# Mutating a nanobody against a DUF4351 domain-containing protein

Our target was a DUF4351 domain-containing protein from a Poribacteria bacterium, possibly just one domain of it.

Target sequence: MQESPFYEIIMQRGIERGIEQGALQNCIKNILSILTERFPLSDTEPVAEILEPIQDLDRLSELHRKAVQTSSIDSFLQEVETQEK

Starting nanobody, numbered sequentially rather than by an antibody scheme: QVQLVESGGGLVQAGGSLRLSCAASGSTDNIRRSGWYRQAPGKQRELVAAIYANGYLLYADSVKGRFTLSRDNAKNTVYLQMNSLKPEDTAVYYCNVFLNTQYWGQGTQVTVSS

Modelled complex:
């Protein structure tokens, strides 16, 4: 019984999408972990809310670097909310 | 699929107060953040105040203690109470909500005369 090439294309697209979503979720998790460790008394839920819909790994990588450098959760949120200089 | 209706701007003397309103309609079930930005002539648009889904409040340093953001979830409306207004608060104020992308209002002019 031979399977359609269409099924192989669909399965490959599913695998690639799973890898992308995993990378996005890991980057978001790492950002939240950094902020929680650096600011353990601060509420990070607002950060989780605004990061969750981001599908751009380059954008999340930039935010990861900002999370290492920021002085507070408020400063980080202001950086995320500001899209232009 | 979200429409924002702003009101409450105008001309006021320094030291005065204004209250801005922003009513959201349409597909509003998953608003993650609502707030206000402002843009003065020749300057970049800046965040003024935001309220997140869990109630967390964020204010720009320049307005802390003078402005109060509040939310009426039943009406999908946010209010910005602006007290002790200064000429440097003069700007177009924009309502903004964030779901999976940002939605912007048309802007309302606030002018504070000395």
């Amino acid at each position: 019984m031979q399977e359609s090439p269409f099924y192989e294309i669909i399965m490959q697209r599913g695998i690639e999408r799973g890898i992308e979503q995993g990378a996005l979720q890991n980057c978001i998790k790492n950002i939240l972990s950094i902020l929680t460790e650096r600011f353990p008394l601060s509420d990070t839920e607002p950060v989780a809310e605004i990061l969750e819909p981001i599908q751009d790994l380059d954008r999340l990588s930039e935010l990861h670097r900002k999370a290492v450098q920021t002085s507070s959760i408020d400063s980080f949120l202001q950086e995320v909310e500001t899209q232009e200089k | 699929q979200v429409q924002l209706v702003e009101s409450g701007g105008g001309l006021v003397q320094a030291g005065g107060s204004l209250r801005l309103s922003c009513a959201a309609s349409g597909s509003t079930d998953n608003i993650r953040r609502s707030g206000w930005y402002r843009q003065a002539p020749g300057k970049q648009r800046e965040l003024v105040a935001a309220i997140y889904a869990n109630g967390y409040l964020l204010y720009a340093d320049s307005v802390k203690g003078r402005f109060t953001l509040s939310r009426d979830n039943a009406k999908n409306t946010v209010y910005l109470q602006m007290n002790s207004l200064k000429p440097e608060d003069t700007a177009v104020y924009y309502c903004n909500v964030f779901l999976n992308t940002q939605y912007w209002g048309q802007g309302t002019q606030v002018t504070v005369s000395s």

Every structure and every effect on binding described here was computed, not measured in an experiment.

## Step 1: Arg33→Ser + Leu58→Arg

We began with a pair of mutations. The nanobody's Arg33, in CDR1, formed a salt bridge with target Glu81, while its Leu58, in CDR2, rested against target Asp74, Leu77 and Gln78.

The modelled interface deteriorated sharply, and no reliable binding pose emerged. Losing the salt bridge or putting a charge beside target Leu77 could have been responsible, but this step could not separate the two.

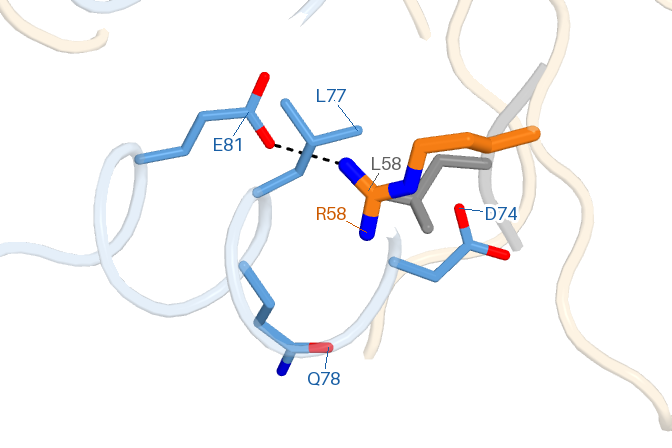
Leu58→Arg beside target Asp74, Leu77, Gln78 and Glu81, with the old side chain in gray, the new one in orange and target residues in blue. Dashes in these pictures mark polar contacts in a single prediction; the text counts only contacts that most of the models share.

## Step 2: Ala53→Tyr

Ala53, in CDR2, only grazed target Glu49, and here it became a tyrosine.

This variant was predicted to bind worse than the baseline, which was still the starting design. The ring found no lasting partner, although the nanobody's Gln102 gained a contact with target Glu84. Aromatic bulk apparently offered little here.

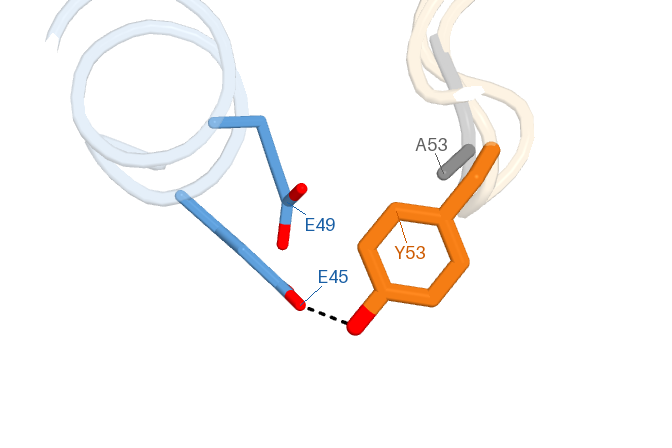
Ala53→Tyr near target Glu45 and Glu49.

## Step 3: Leu58→Met

Next, methionine replaced the leucine lying against target Asp74, Leu77 and Gln78.

The mutation was computed to be highly unfavorable, and the nanobody could not be placed with confidence. Both residues are hydrophobic, so leucine's compact, branched shape probably mattered.

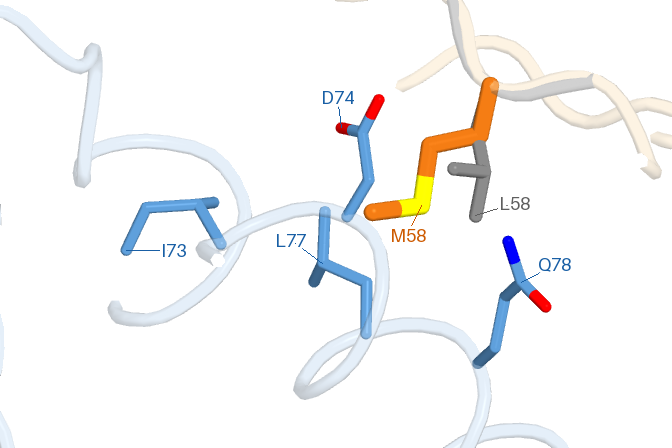
Leu58→Met laid onto the baseline pose, with target Ile73, Asp74, Leu77 and Gln78.

## Step 4: Leu58→Tyr

The same leucine then became tyrosine, presenting a ring and a hydroxyl to target Asp74, Leu77 and Gln78.

By the score, the result was far inferior to the baseline. There was no dependable pose to inspect, but the ring may have been too large for a spot that suited leucine.

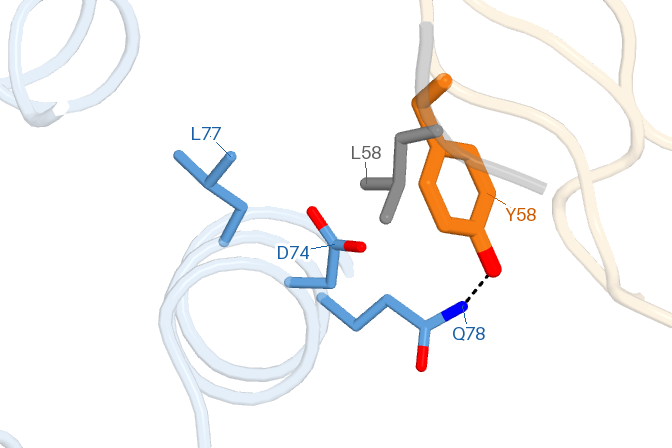
Leu58→Tyr beside target Asp74, Leu77 and Gln78.

## Step 5: Asn54→Tyr

Asn54, also in CDR2, hydrogen-bonded to target Asp43 and touched target Glu45. It was exchanged for tyrosine.

The model judged this nanobody much less likely to bind and settled on no convincing pose. A long aromatic side chain presumably could not reproduce asparagine's close polar contact.

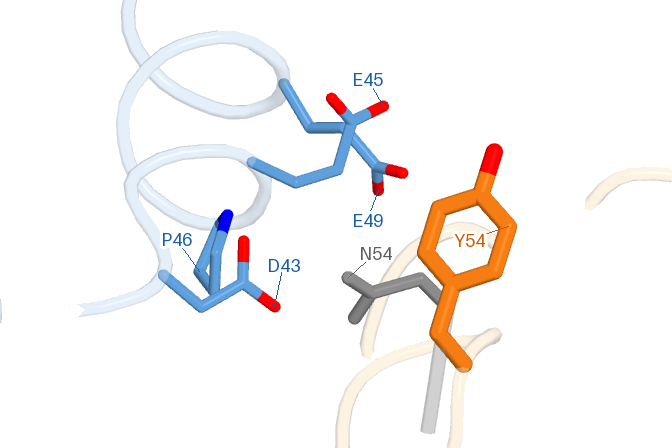
Asn54→Tyr with target Asp43, Glu45, Pro46 and Glu49.

## Step 6: Tyr56→Arg

Tyr56, in CDR2, lay against the target's Asp43, Pro46 and Leu77 and hydrogen-bonded to its Asp74. Arginine brought a positive charge to this position.

The modelled interface deteriorated. Arg56 did form a salt bridge with target Asp74, bond to the backbone of target Asp43 and touch target Pro46 and Ile73. But the contact with target Leu77 was gone, and the new charge pair apparently did not make up for the ring.

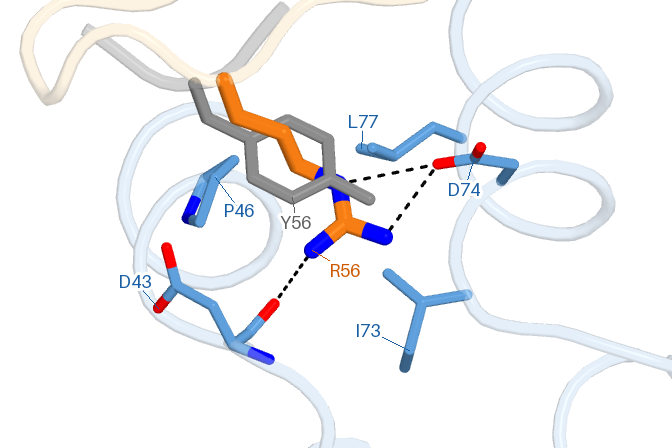
Tyr56→Arg among target Asp43, Pro46, Ile73, Asp74 and Leu77.

## Step 7: Tyr52→Asp

That brought us to Tyr52 in CDR2, which covered the target's Pro46, Ile50 and Leu77 and hydrogen-bonded to its Glu81. Aspartate took its place.

Predicted binding was far worse, with no trustworthy pose. The likely reason was twofold: a hydrophobic patch lost its cover, and a negative charge arrived on an already acidic surface.

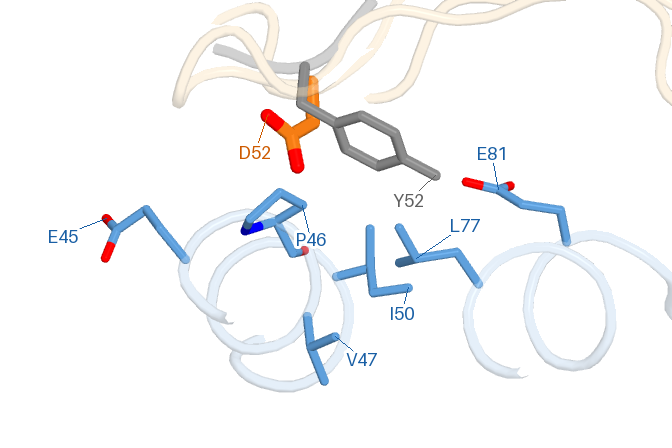
Tyr52→Asp laid onto the baseline pose, with target residues including Pro46, Ile50, Leu77 and Glu81.

## Step 8: Tyr59→Thr

Threonine replaced Tyr59, a CDR2 residue that just brushed target Gln78.

The mutation was computed to be unfavorable, and Thr59 made no persistent contact with the target. So faint a contact hardly explained the result; perhaps the tyrosine supported the nanobody's own structure.

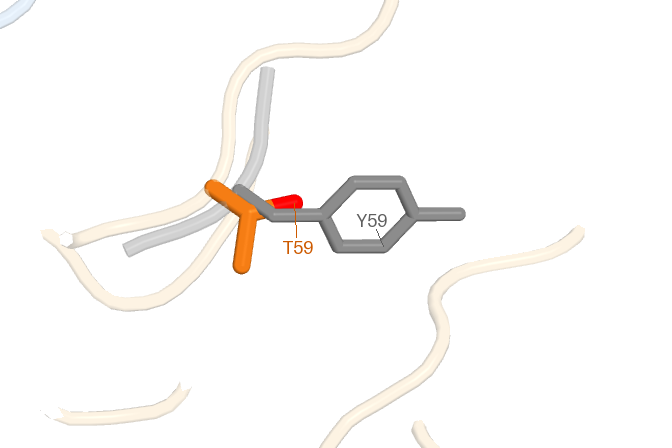
Tyr59→Thr, with no target residue close enough to be drawn.

## Step 9: Tyr52→Asp + Asn54→Asp

Here aspartates replaced both Tyr52, which met target Pro46, Ile50, Leu77 and Glu81, and Asn54, which met target Asp43 and Glu45.

The pair was far inferior by the score, and its pose was uncertain. Charge repulsion was plausible, but Tyr52→Asp alone had already caused a large decline, so we learned little about Asp54.

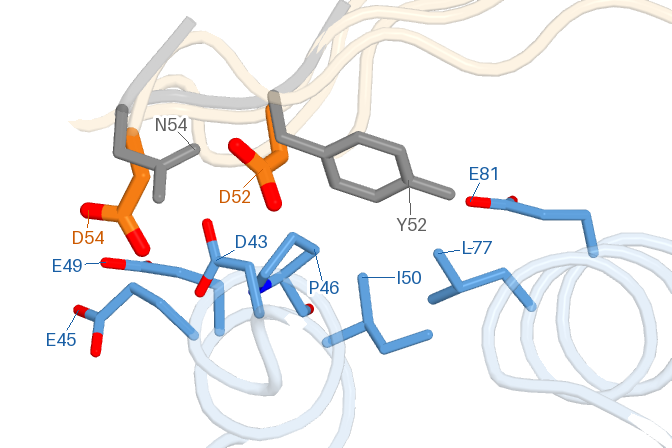
Tyr52→Asp + Asn54→Asp laid onto the baseline pose, with target residues including Asp43, Glu45, Ile50 and Glu81.

## Step 10: Asn54→Ser

Asn54, the partner of target Asp43 and Glu45, next became serine, which is also polar but shorter.

The variant was predicted to bind worse. Ser54 merely skimmed target Glu45 and Pro46, the hydrogen bond to target Asp43 disappeared, and the nanobody's Tyr56 lost touch with that aspartate too. Serine probably lacked the reach.

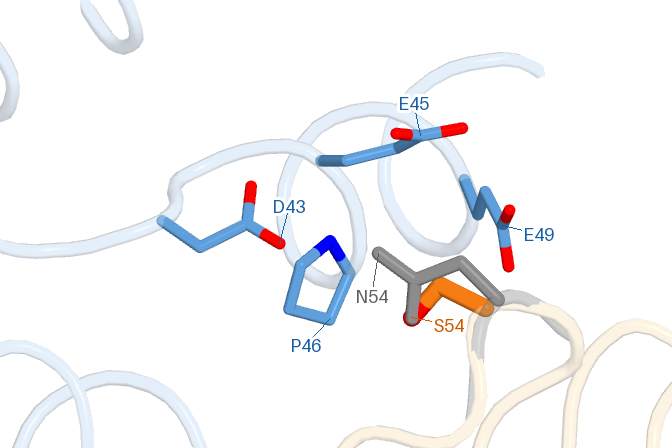
Asn54→Ser near target Asp43, Glu45, Pro46 and Glu49.

## Step 11: Tyr56→His

Histidine put a smaller ring where Tyr56 had contacted target Asp43, Pro46, Asp74 and Leu77.

The modelled interface was about as good as before, and the baseline kept its tyrosine. His56 retained the contact with target Pro46 and the hydrogen bond to target Asp74. Set beside the arginine result, this suggested that a hydrogen-bonding ring was what counted.

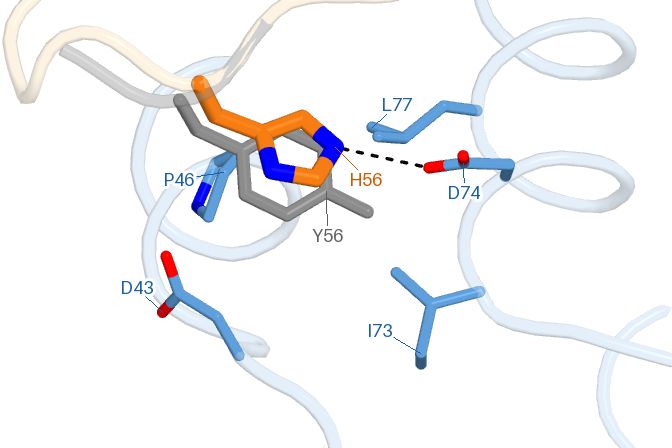
Tyr56→His among target Asp43, Pro46, Ile73, Asp74 and Leu77.

## Step 12: Tyr52→Leu + Tyr59→Thr

Two tyrosines changed together: Tyr52, seated on target Pro46, Ile50 and Leu77 and bonded to target Glu81, and Tyr59, lightly touching target Gln78.

By the model, binding became much less likely. The nanobody adopted a different pose, with Leu52 grazing target Leu32, Thr44 and Glu45, and Thr59 grazing target Ser33. Tyr59→Thr alone had cost less, which suggested that leucine could not anchor the original pose.

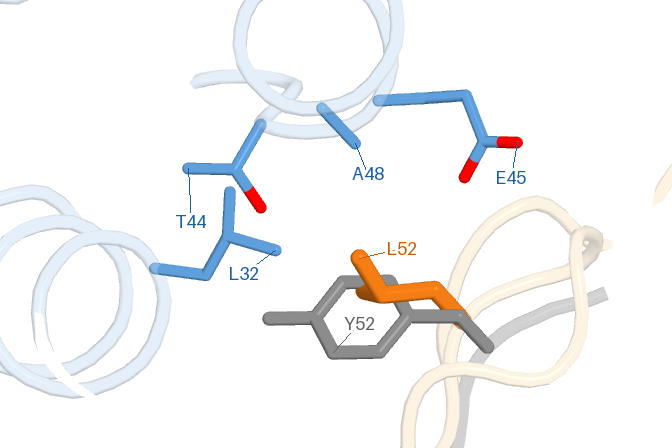
Tyr52→Leu with the old binder laid onto the new pose, near target Leu32, Thr44, Glu45 and Ala48.

## Step 13: Ala53→Arg

We returned to Ala53, at the fringe of target Glu49, this time with arginine.

The modelled interface improved, and this variant became the baseline. Arg53 lay along target Glu49 and formed a salt bridge with it. Since tyrosine had not helped here, the gain probably came from a positive charge on a long, flexible side chain rather than from size alone.

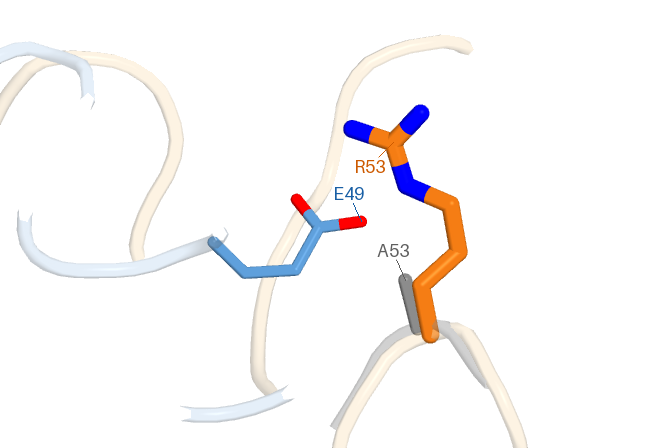
Ala53→Arg beside target Glu49.

## Step 14: Tyr52→Ser + Leu99→Phe

With Arg53 carried forward, serine replaced Tyr52, the partner of target Pro46, Ile50, Leu77 and Glu81. Phenylalanine also replaced Leu99, a CDR3 residue in faint contact with target Pro53.

The combination was computed to be strongly unfavorable and yielded no reliable pose. Uncovering the hydrophobic patch would fit the earlier results at position 52, though Phe99 may have contributed.

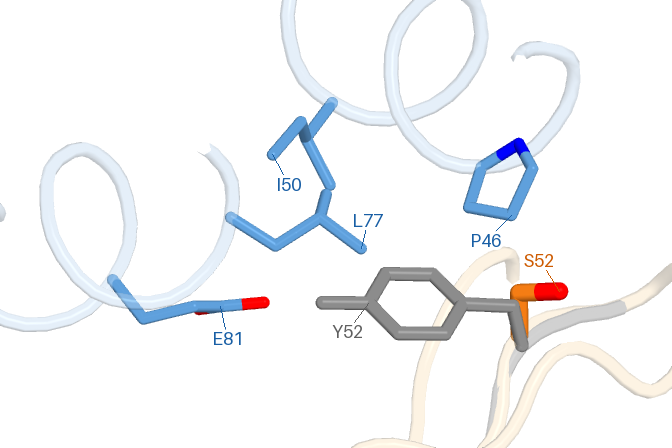
Tyr52→Ser laid onto the baseline pose, with target Pro46, Ile50, Leu77 and Glu81.

## Step 15: Asn30→Arg + Arg53→Ala

This step effectively moved an arginine. It left position 53, where it paired with target Glu49, and replaced Asn30 in CDR1, which had no regular target contact.

The variant was inferior by the score. Arg30 found no stable partner, and Ala53 only brushed target Glu49. Net charge was unchanged, so the placement of the charge seemed to be what mattered.

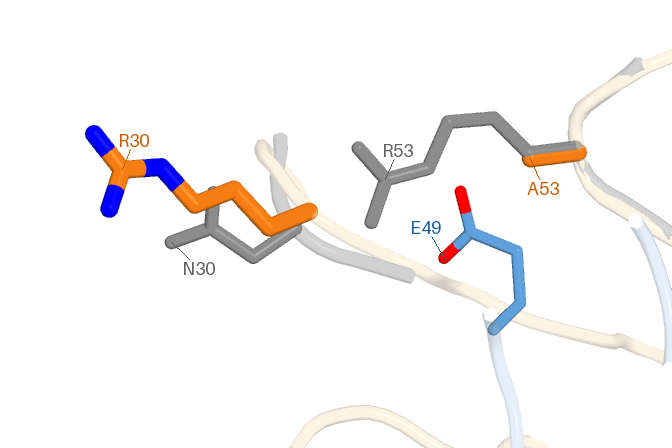
Asn30→Arg + Arg53→Ala, with target Glu49.

## Step 16: Asn30→Gly + Phe98→Leu

Asn30, still without a target partner, became glycine. Meanwhile Phe98, which pressed against target Ile50 and Pro53 from CDR3, became leucine.

This nanobody was predicted to bind better, and both mutations entered the baseline. Leu98 kept the same partners, Gly30 had none, and the nanobody's Asn100 lost contact with target Pro53. Those contacts did not explain the gain. Leucine may have fitted more easily, or glycine may have relaxed CDR1, but neither was tested alone.

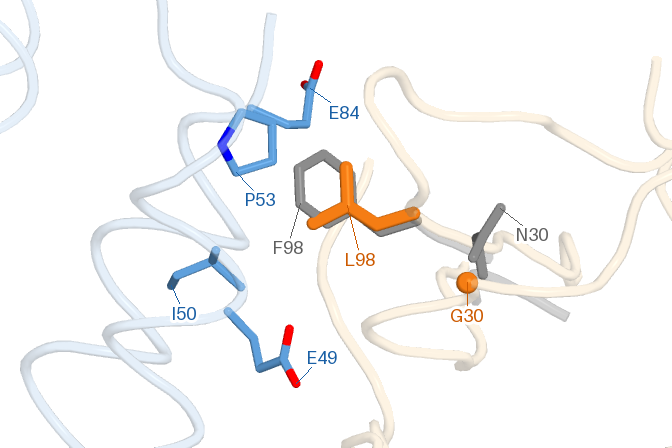
Asn30→Gly + Phe98→Leu, with target Glu49, Ile50, Pro53 and Glu84.

## Step 17: Arg32→Lys + Asn54→Gln

In CDR1, Arg32 formed salt bridges with target Glu49 and Glu52 and touched target Pro53, while in CDR2, Asn54 met target Asp43 and Glu45. Each became its close chemical relative.

The modelled interface deteriorated greatly. Lys32 bridged only to target Glu52, and Gln54 touched target Glu45 without bonding to target Asp43, which the nanobody's Tyr56 also lost. New contacts from its Tyr37 and Gln102 to target Gln83 did not compensate. Exact side-chain geometry probably mattered at one or both positions.

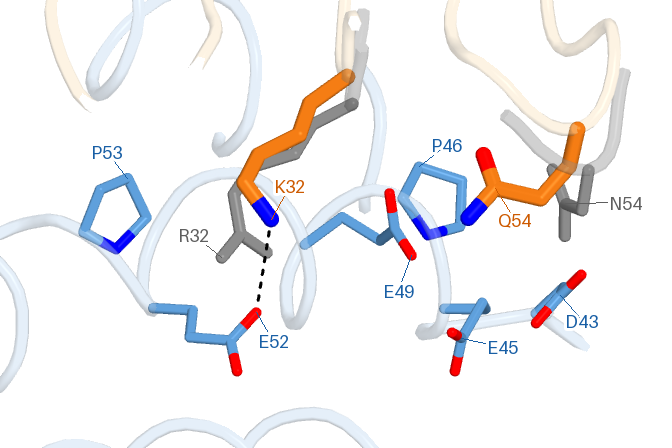
Arg32→Lys + Asn54→Gln, with target residues including Asp43, Glu45, Glu49 and Glu52.

## Step 18: Tyr52→Met

Methionine offered a flexible hydrophobic chain where Tyr52 covered target Pro46, Ile50 and Leu77 and bonded to target Glu81.

The model found binding far less likely and could not position the nanobody reliably. Hydrophobicity alone seemed insufficient, pointing to a need for the ring, its hydroxyl or both.

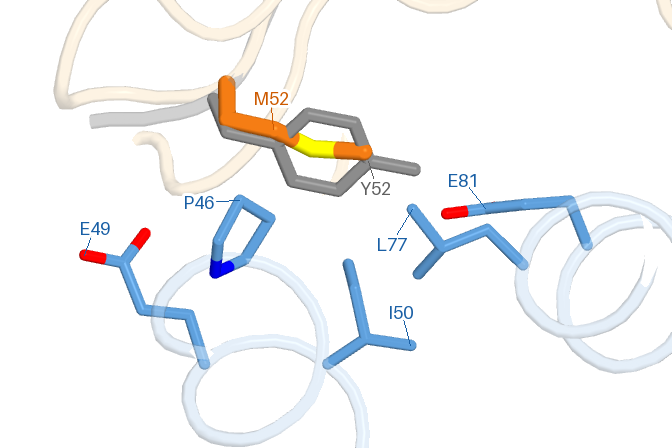
Tyr52→Met laid onto the baseline pose, with target Pro46, Glu49, Ile50, Leu77 and Glu81.

## Step 19: Arg32→Tyr

Tyrosine replaced the arginine that paired with target Glu49 and Glu52 and leaned on target Pro53.

The variant was predicted to bind much worse. Tyr32 touched target Pro53 and hydrogen-bonded to the backbone of target Ile50, but the salt bridges were gone, as was the one between the nanobody's Arg53 and target Glu49. Arg32 may therefore have steadied a wider network of charges.

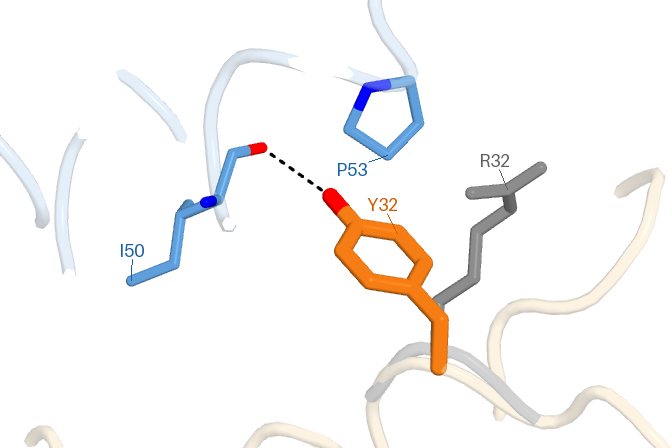
Arg32→Tyr with the old binder laid onto the new pose, beside target Ile50 and Pro53.

## The resulting design

The best design carried Asn30→Gly + Ala53→Arg + Phe98→Leu. It was far superior to the start by the score, and its interface was predicted with confidence.

Final sequence: QVQLVESGGGLVQAGGSLRLSCAASGSTDGIRRSGWYRQAPGKQRELVAAIYRNGYLLYADSVKGRFTLSRDNAKNTVYLQMNSLKPEDTAVYYCNVLLNTQYWGQGTQVTVSS

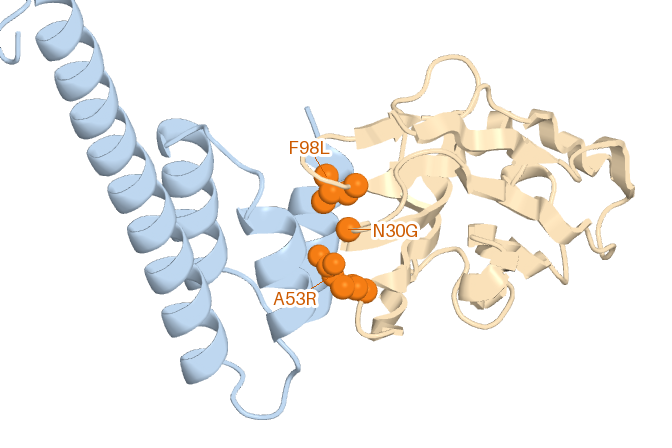
The whole final complex, with the target in pale blue, the nanobody in pale orange and side chains that differ from the start as orange spheres.

## What this target wanted from a binder

The predictions favored a snug hydrophobic center. On the nanobody, that meant Tyr52 over target Pro46, Ile50 and Leu77, bonded to target Glu81, and Leu58 against target Asp74, Leu77 and Gln78. Position 56 suited a ring able to bond to target Asp74, whether tyrosine or histidine. Position 98 offered a hydrophobic side chain to target Ile50 and Pro53, with leucine favored when it came with Gly30.

Around that center, the predictions favored well-placed partners for the target's acids: Arg32 for target Glu49 and Glu52, Arg53 for target Glu49, and Asn54 for target Asp43. The nanobody's Arg33, Tyr37 and Leu47 surrounded target Glu81, though none was tested alone.

They argued against replacing Tyr52, Leu58 or Arg32, resizing Asn54, trading Tyr59 for threonine, or bringing an acidic side chain into the center. Added bulk or positive charge that reached no partner brought no predicted benefit.